# Mutating a helical minibinder against a nucleotidyl transferase domain

A phenylalanine, the only aromatic residue of the site, sat on a target helix among leucines and an isoleucine, with glutamates further along and an aspartate on a nearby strand. The target was a polymerase nucleotidyl transferase domain-containing protein, and the 92-residue minibinder faced it with helices 1 and 4.

Target sequence: MSKQLDKTNILNYLKEHYFEFKDKYDIDSLYLFGSFARNEQSVDSDVDLLVEFKKTPDLLTFIELEEYLSTLLQSSVDLVPKRKLKAEIRDQILKEAIAI

Starting binder: SVRRLFRITFRMARHLVRAFGADGEAARERQRLLREAERLGRDEADFARAARFFRRILASLRQAETFDADDRRDVALFGRYIAELERAIAAQ

Co-folded model of the target and the binder:
Amino acid sequence: MSKQLDKTNILNYLKEHYFEFKDKYDIDSLYLFGSFARNEQSVDSDVDLLVEFKKTPDLLTFIELEEYLSTLLQSSVDLVPKRKLKAEIRDQILKEAIAI
Amino acid sequence: SVRRLFRITFRMARHLVRAFGADGEAARERQRLLREAERLGRDEADFARAARFFRRILASLRQAETFDADDRRDVALFGRYIAELERAIAAQ
Repeated sequence: MSKQLDKTNILNYLKEHYFEFKDKYDIDSLYLFGSFARNEQSVDSDVDLLVEFKKTPDLLTFIELEEYLSTLLQSSVDLVPKRKLKAEIRDQILKEAIAI
Repeated sequence: SVRRLFRITFRMARHLVRAFGADGEAARERQRLLREAERLGRDEADFARAARFFRRILASLRQAETFDADDRRDVALFGRYIAELERAIAAQ
């Protein structure tokens, strides 16, 4: 039986493990947004995470974090740095975002 | 391994394509190139052709307006990983 992801179990998994990766990857804040945050996910939905870094990592370190999170959640993760949010969707994302 | 290098290089490409925006003809072409590279590498294990698509993405990113020094650094790193992938393919 495959584990089914929803908003609650994503938040619990991330909160449980946050201390393991927060300082390693210099994370300031991490949020869940998108379909999972709205309980509108489908079987093909990526887990959308918004991240702010204390110091911007290089690309390899960023990819390692995204892969770690994908493995942790056993699902495709779309990790979005806050500085890359488009202005036109920023307000909507920030309204729905749920802090880890 | 060649497959592991492909996966890392693909994730770099995907991140950069997303980061450089979705609007305009160049952005749509980068997205198309990314889908082709994924199909060639993941579905057909044709890493040599996938690497050629990564090179086309790199060329397009280098012509794009960069946002900051972090973007330039990341594009350079992507280029180095394409080269590592190509070397690994040649060594088989």

All structures and binding effects here were computed, and none was measured. Each candidate was made from the best binder so far, called the parent sequence, and compared with it.

## Ile8 to Thr and Tyr81 to Lys

Both of the original binder residues faced target Leu60: Ile8 grazed it from helix 1, and Tyr81 rested against it from helix 4. Changing them to Thr and Lys was computed to be strongly favorable, and this candidate became the parent sequence.

Thr8 hydrogen-bonded to target Glu67, while Lys81 only brushed Leu60. Binder Arg11 also gained packing against target Glu66 and hydrogen bonds to target Ser70 and the Val77 backbone. A better polar fit along helix 1 may explain the gain, although neither mutation was tested alone.

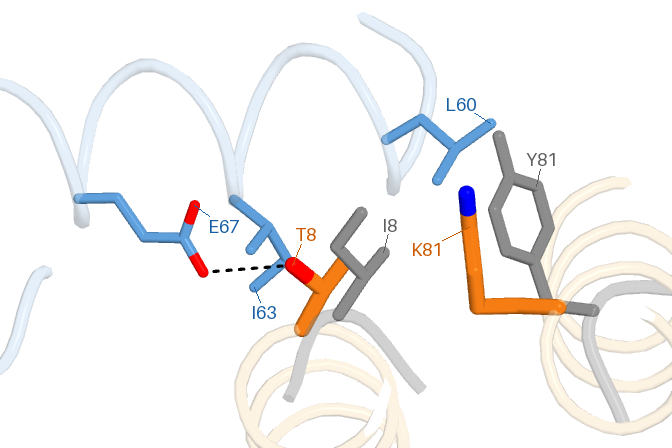
Ile8 to Thr and Tyr81 to Lys, with old side chains in gray, new ones in orange, and target Leu60, Ile63 and Glu67 in blue. Only one of the repeated predictions is pictured each time, with dashes for its possible hydrogen bonds; the description keeps to bonds found in a majority of the models.

## His15 to Met

Binder His15, on helix 1, lay against target Phe62, Ile63 and Glu66 and hydrogen-bonded to that glutamate. Methionine here was predicted to be very harmful. It packed against target Leu59 and Phe62 but offered no hydrogen bond, and binder Arg11 traded its salt bridge with target Glu66 for one with Glu67. Histidine probably suited this spot because its ring could serve both nonpolar and acidic neighbors.

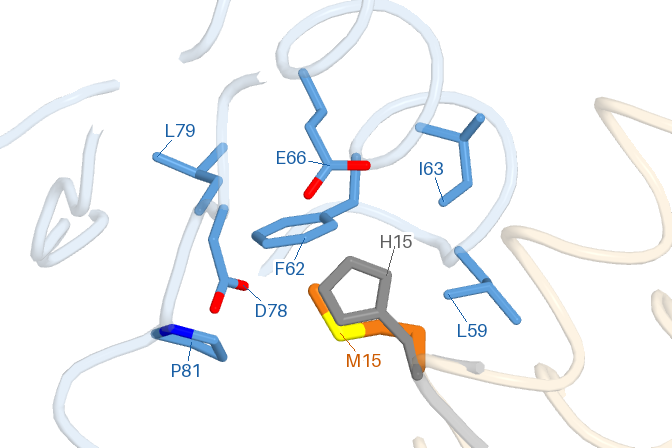
His15 to Met, with target Leu59, Phe62, Ile63 and Glu66.

## Arg14 to Met

This mutation removed a salt bridge between Arg14, on binder helix 1, and target Glu66. It was expected to enhance affinity and was carried forward. Met14 made only glancing contact with target Asp78, and binder Arg11 lost some contacts, so the interface offered no clear explanation. Perhaps a nonpolar residue eased the crowding of positive charge between binder Arg11 and Arg18.

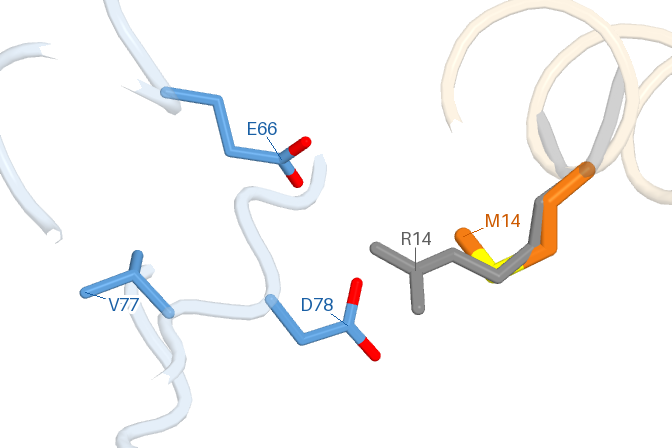
Arg14 to Met beside target Glu66, Val77 and Asp78.

## Arg11 to Phe and Met12 to Tyr

On binder helix 1, Arg11 leaned on target Ile63, formed salt bridges with Glu66 and Asp78, and hydrogen-bonded to the Val77 backbone. Its neighbor Met12 covered target Leu59 and Ile63. Making both aromatic was computed to be highly unfavorable. The binder could not be placed reliably, so lost charge pairing and excess bulk remained only plausible causes.

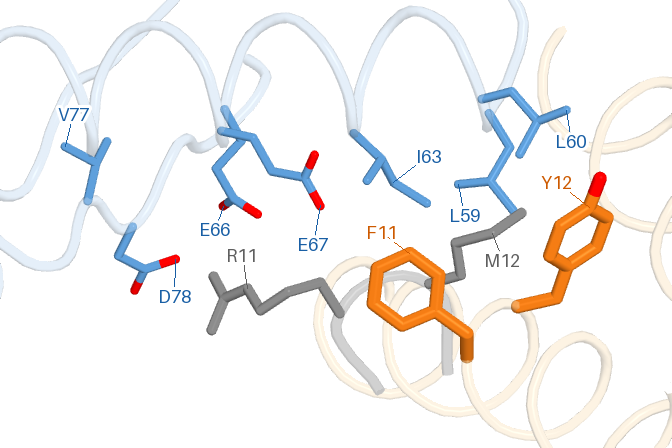
Arg11 to Phe and Met12 to Tyr, with target Leu59, Ile63, Glu66 and Asp78.

## Thr8 to Arg and Met12 to Leu

Binder Thr8 had hydrogen-bonded to target Glu67, and Met12 had sat against target Leu59 and Ile63. Replacing them was expected to reduce affinity. Arg8 formed a salt bridge with Glu67 and Leu12 kept the methionine's partners, so the local contacts did not explain the decline. Binder Arg11 lost its bond to the target Val77 backbone, an uncertain clue at best.

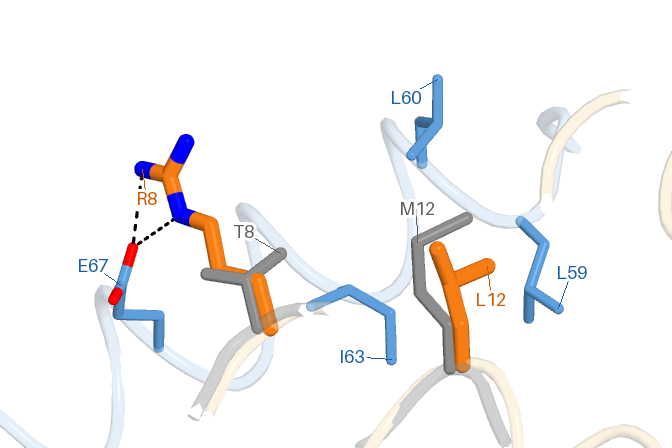
Thr8 to Arg and Met12 to Leu near target Leu59, Ile63 and Glu67.

## His15 to Met, Leu16 to Asp and Arg18 to Asp

Along binder helix 1, His15 contacted target Phe62, Ile63 and Glu66, Leu16 touched target Leu59, and Arg18 paired with target Asp78. The triple mutation was predicted to be severely harmful, and no dependable model of the complex emerged. Besides losing the histidine, it presumably put one carboxylate against a leucine and another near a like charge.

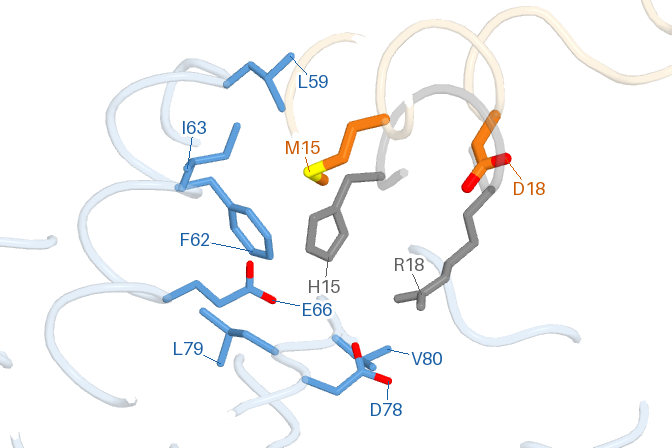
His15 to Met and Arg18 to Asp, with target Phe62, Glu66 and Asp78.

## Arg11 to Ile and Leu77 to Asn

This candidate altered binder Arg11, which bridged target Glu66 and Asp78, and Leu77 on helix 4, which lay against target Asp58. Affinity was expected to fall sharply. Ile11 still reached target Ile63 but could not pair with the acids, and Asn77 had no lasting partner. The missing salt bridges were a likely cause, though either mutation could have contributed.

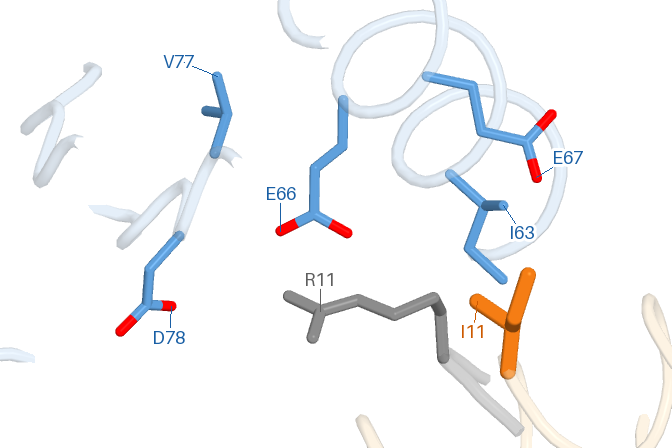
Arg11 to Ile, with target Ile63, Glu66 and Asp78.

## Phe53 to Thr

Phe53, on binder helix 3, had no persistent contact with the target. Threonine was predicted to be harmless but brought no gain, and the parent sequence stayed. The new residue was equally uninvolved, probably because it lay too far from the interface.

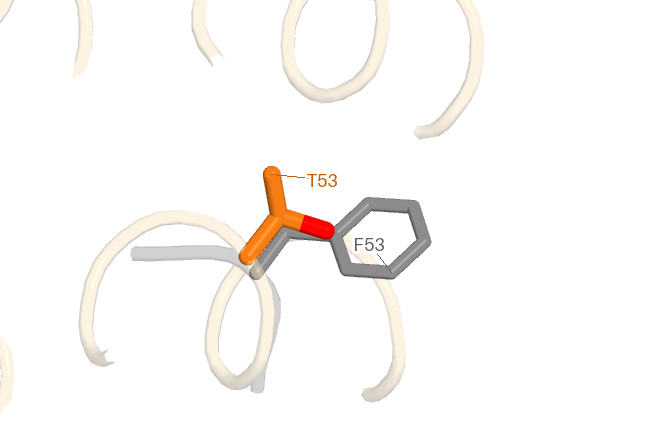
Phe53 to Thr, with no target residue near enough to draw.

## Arg18 to Gly and Lys81 to Asn

Binder Arg18 formed a salt bridge with target Asp78, whereas Lys81 merely skimmed target Leu60. The two mutations together were computed to be unfavorable. Asn81 kept the faint contact, but Gly18 lost the bridge, and binder His15 no longer packed against target Glu66. The lost charge pair and glycine's tendency to loosen a helix may both have mattered.

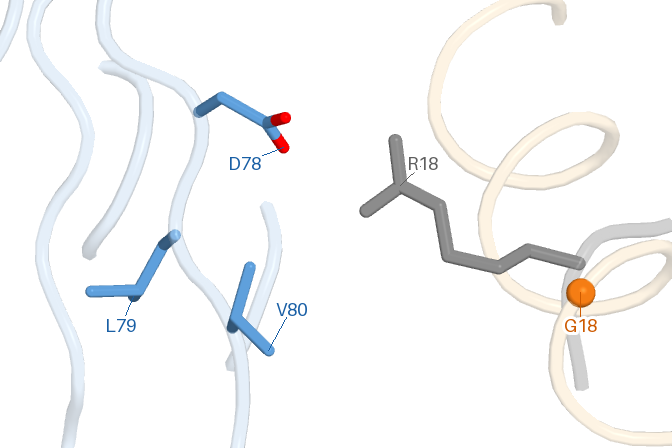
Arg18 to Gly beside target Asp78, Leu79 and Val80.

## Ala45 to Gly, Ser60 to Ala and Ala69 to Glu

These binder residues lay in a loop, helix 3 and helix 4, respectively, and none engaged the target. Mutating them was expected to leave affinity about unchanged, and they were not kept. The replacements also stayed clear of the target. Binder Arg11 lost its bond to the target Val77 backbone, which suggested that this bond was dispensable.

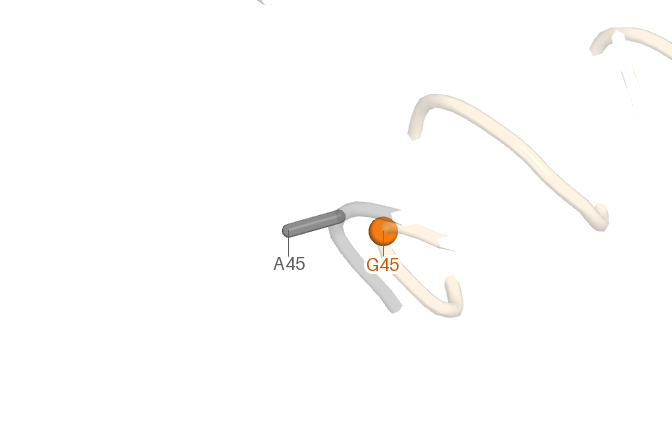
Ala45 to Gly, with no target residue within drawing range.

## Arg7 to Lys and Arg11 to Phe

On binder helix 1, Arg7 had no regular partner, while Arg11 engaged target Ile63, Glu66, Val77 and Asp78. The prediction for this pair of mutations was very harmful. Lys7 grazed target Glu67, Phe11 retained only the Ile63 packing, and binder Thr8 lost its hydrogen bond. As with isoleucine, nonpolar contact at position 11 seemed a poor substitute for charge.

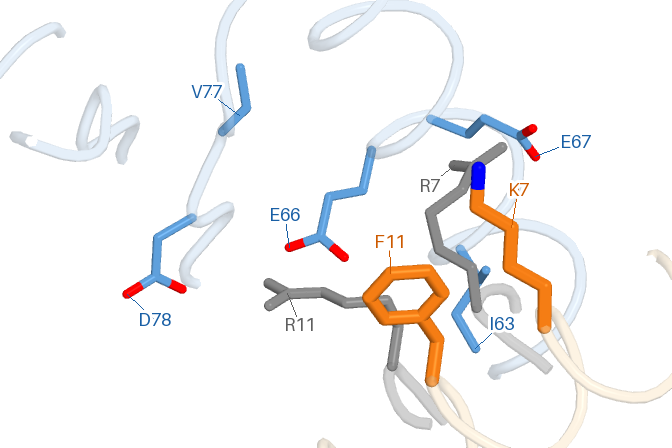
Arg7 to Lys and Arg11 to Phe, with target Ile63, Glu66, Glu67 and Asp78.

## His15 to Tyr

A larger ring replaced binder His15, which had nestled among target Phe62, Ile63 and Glu66. This was computed to be strongly unfavorable. Like methionine, tyrosine lay against target Leu59 and Phe62 and lacked the Glu66 hydrogen bond. The position apparently called for histidine's compact shape and well-placed nitrogen.

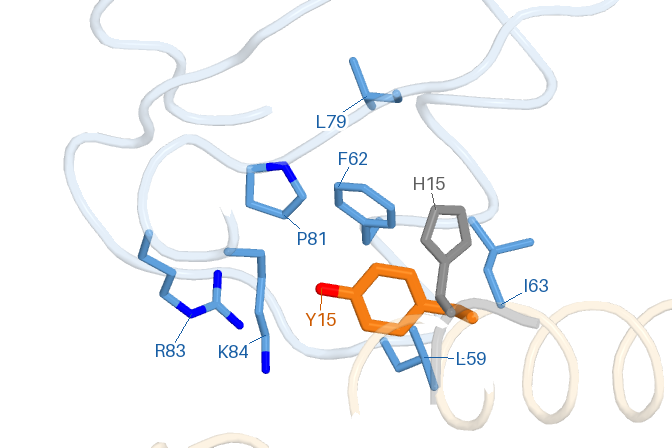
His15 to Tyr among target Leu59, Phe62 and Ile63.

## Ala48 to Glu, Arg49 to Glu and Arg55 to Gln

These mutations made binder helix 3 more negative at positions with no stable target contact. Their combined effect was computed to be neutral, and the parent sequence was retained. The new side chains found no partners either, and were probably too distant for their charge to matter.

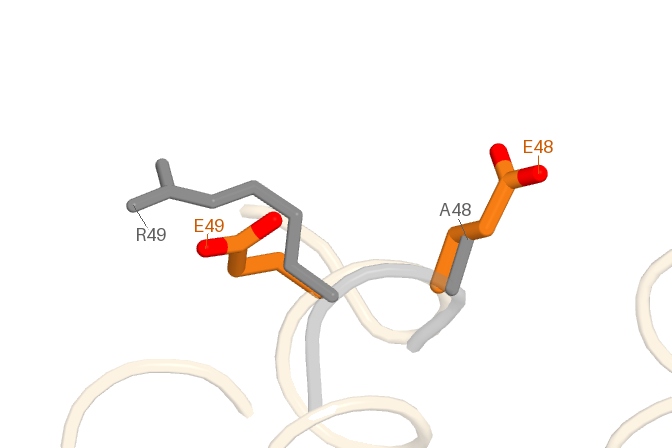
Ala48 to Glu and Arg49 to Glu, with no target residue close enough to show.

## Arg7 to Thr and Met14 to Gln

Binder Arg7 made no sustained contact, and Met14 lightly touched target Asp78. Mutating both was predicted to be harmful. Neither new residue held on to the target, and binder His15 lost its packing against target Glu66. This fitted a preference for a nonpolar residue at position 14, although removing a positive charge near an acidic surface may also have counted.

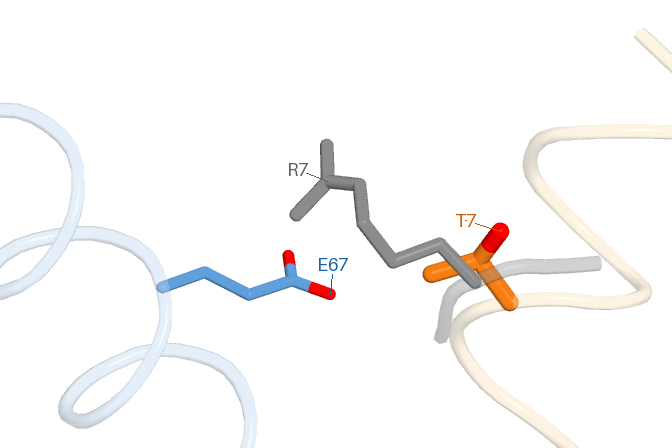
Arg7 to Thr, with target Glu67.

## Met12 to Leu, Arg18 to Tyr and Arg73 to Tyr

In the parent sequence, Met12 contacted target Leu59 and Ile63, Arg18 paired with target Asp78, and Arg73 on helix 4 rested on target Asp58. The candidate was expected to have greatly reduced affinity. Leu12 added target Leu60 to its partners and Tyr73 stayed on Asp58, but Tyr18 disengaged and binder Thr8 lost its hydrogen bond. Extra nonpolar packing apparently could not repay the polar losses.

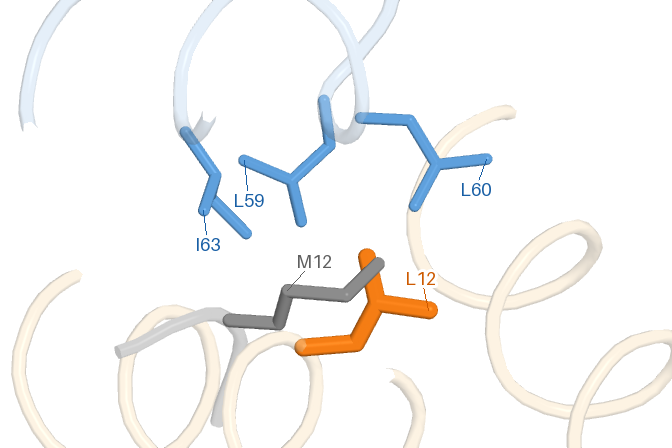
Met12 to Leu, with target Leu59, Leu60 and Ile63.

## Arg4 to His

Arg4, early in binder helix 1, had no consistent target partner in the parent sequence. Histidine was predicted to be harmless, without any advantage, and was not adopted. It just reached target Glu67, suggesting a tolerant position at the rim of the site.

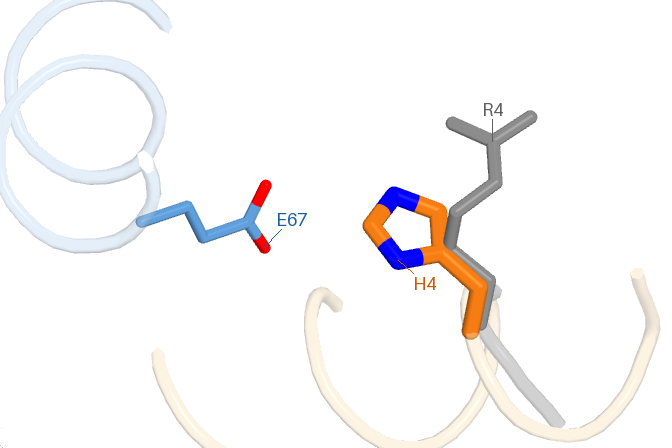
Arg4 to His near target Glu67.

## Arg18 to Asp and Asp74 to Ile

Binder Arg18 paired with target Asp78, while Asp74 on helix 4 touched target Leu59 and hydrogen-bonded to its backbone. Changing both was computed to be highly unfavorable, and the binder shifted on the target. Asp18 found no partner, Ile74 lay against target Leu59 and Leu60, and binder Arg11 and Met12 came off target Ile63 and Leu59, respectively. The original polar contacts may have held the two helices in register.

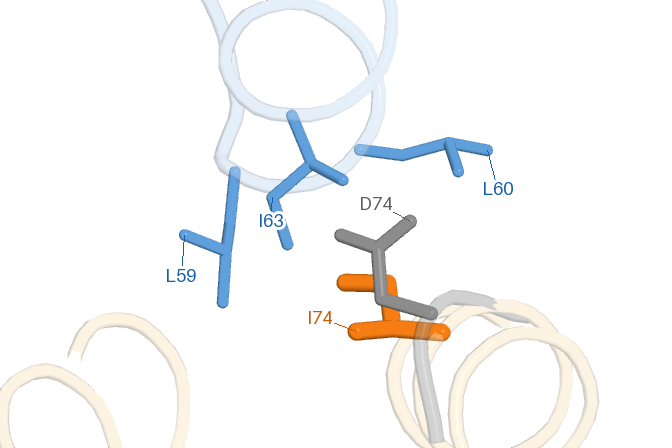
Asp74 to Ile, with the old binder laid onto the new pose beside target Leu59, Leu60 and Ile63.

## Phe10 to Tyr, Met14 to Phe and Phe20 to Ala

Of these residues on binder helix 1, only Met14 had a target partner, brushing Asp78. The combination was predicted to be helpful, and all three mutations were kept. Phe14 touched Asp78 just as lightly, while Tyr10 and Ala20 remained unengaged. The contacts did not account for the gain, and no single mutation could be credited.

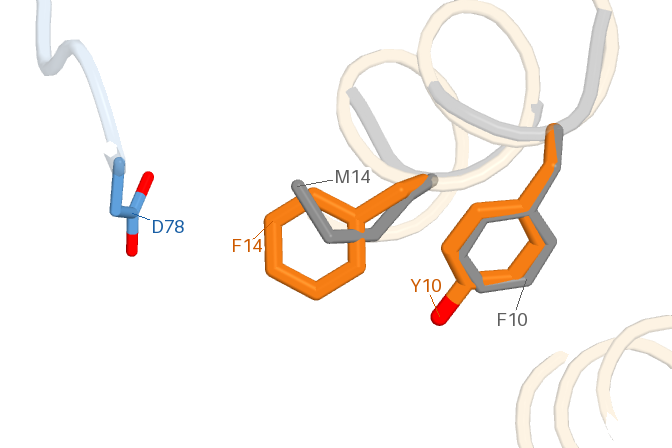
Phe10 to Tyr and Met14 to Phe, with target Asp78.

## What this target wants from a binder

That last candidate was the best overall, with a confidently modelled interface and an expected affinity far above that of the start. It carried Ile8 to Thr, Phe10 to Tyr, Arg14 to Phe, Phe20 to Ala and Tyr81 to Lys.

Final binder: SVRRLFRTTYRMAFHLVRAAGADGEAARERQRLLREAERLGRDEADFARAARFFRRILASLRQAETFDADDRRDVALFGRKIAELERAIAAQ

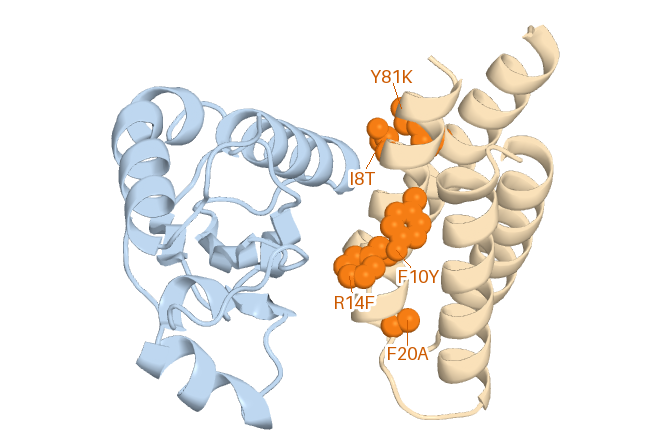
The final complex, with the target in pale blue, the binder in pale orange and side chains that differ from the start as orange spheres.

The predictions favored a binder that covered the target's nonpolar patch while pairing with the acids beside it. On helix 1, that meant Arg11 bridging target Glu66 and Asp78, His15 against target Phe62 and bonded to Glu66, Arg18 paired with target Asp78, and a small hydrogen-bond donor, Thr8, facing target Glu67. Of these, only His15 was tested in isolation.

The best model also kept the binder's nonpolar Met12 and Leu16 over target Leu59, and a large nonpolar side chain at position 14. On helix 4, Asp74 bonded to the target Leu59 backbone, Asp71 paired with target Lys84, and Arg73 and Leu77 lay against target Asp58.

The predictions disfavored candidates with a nonpolar residue at binder position 11, methionine or tyrosine at 15, or the loss of arginine at 18. The mutations tried on helix 3, away from the target, made little computed difference.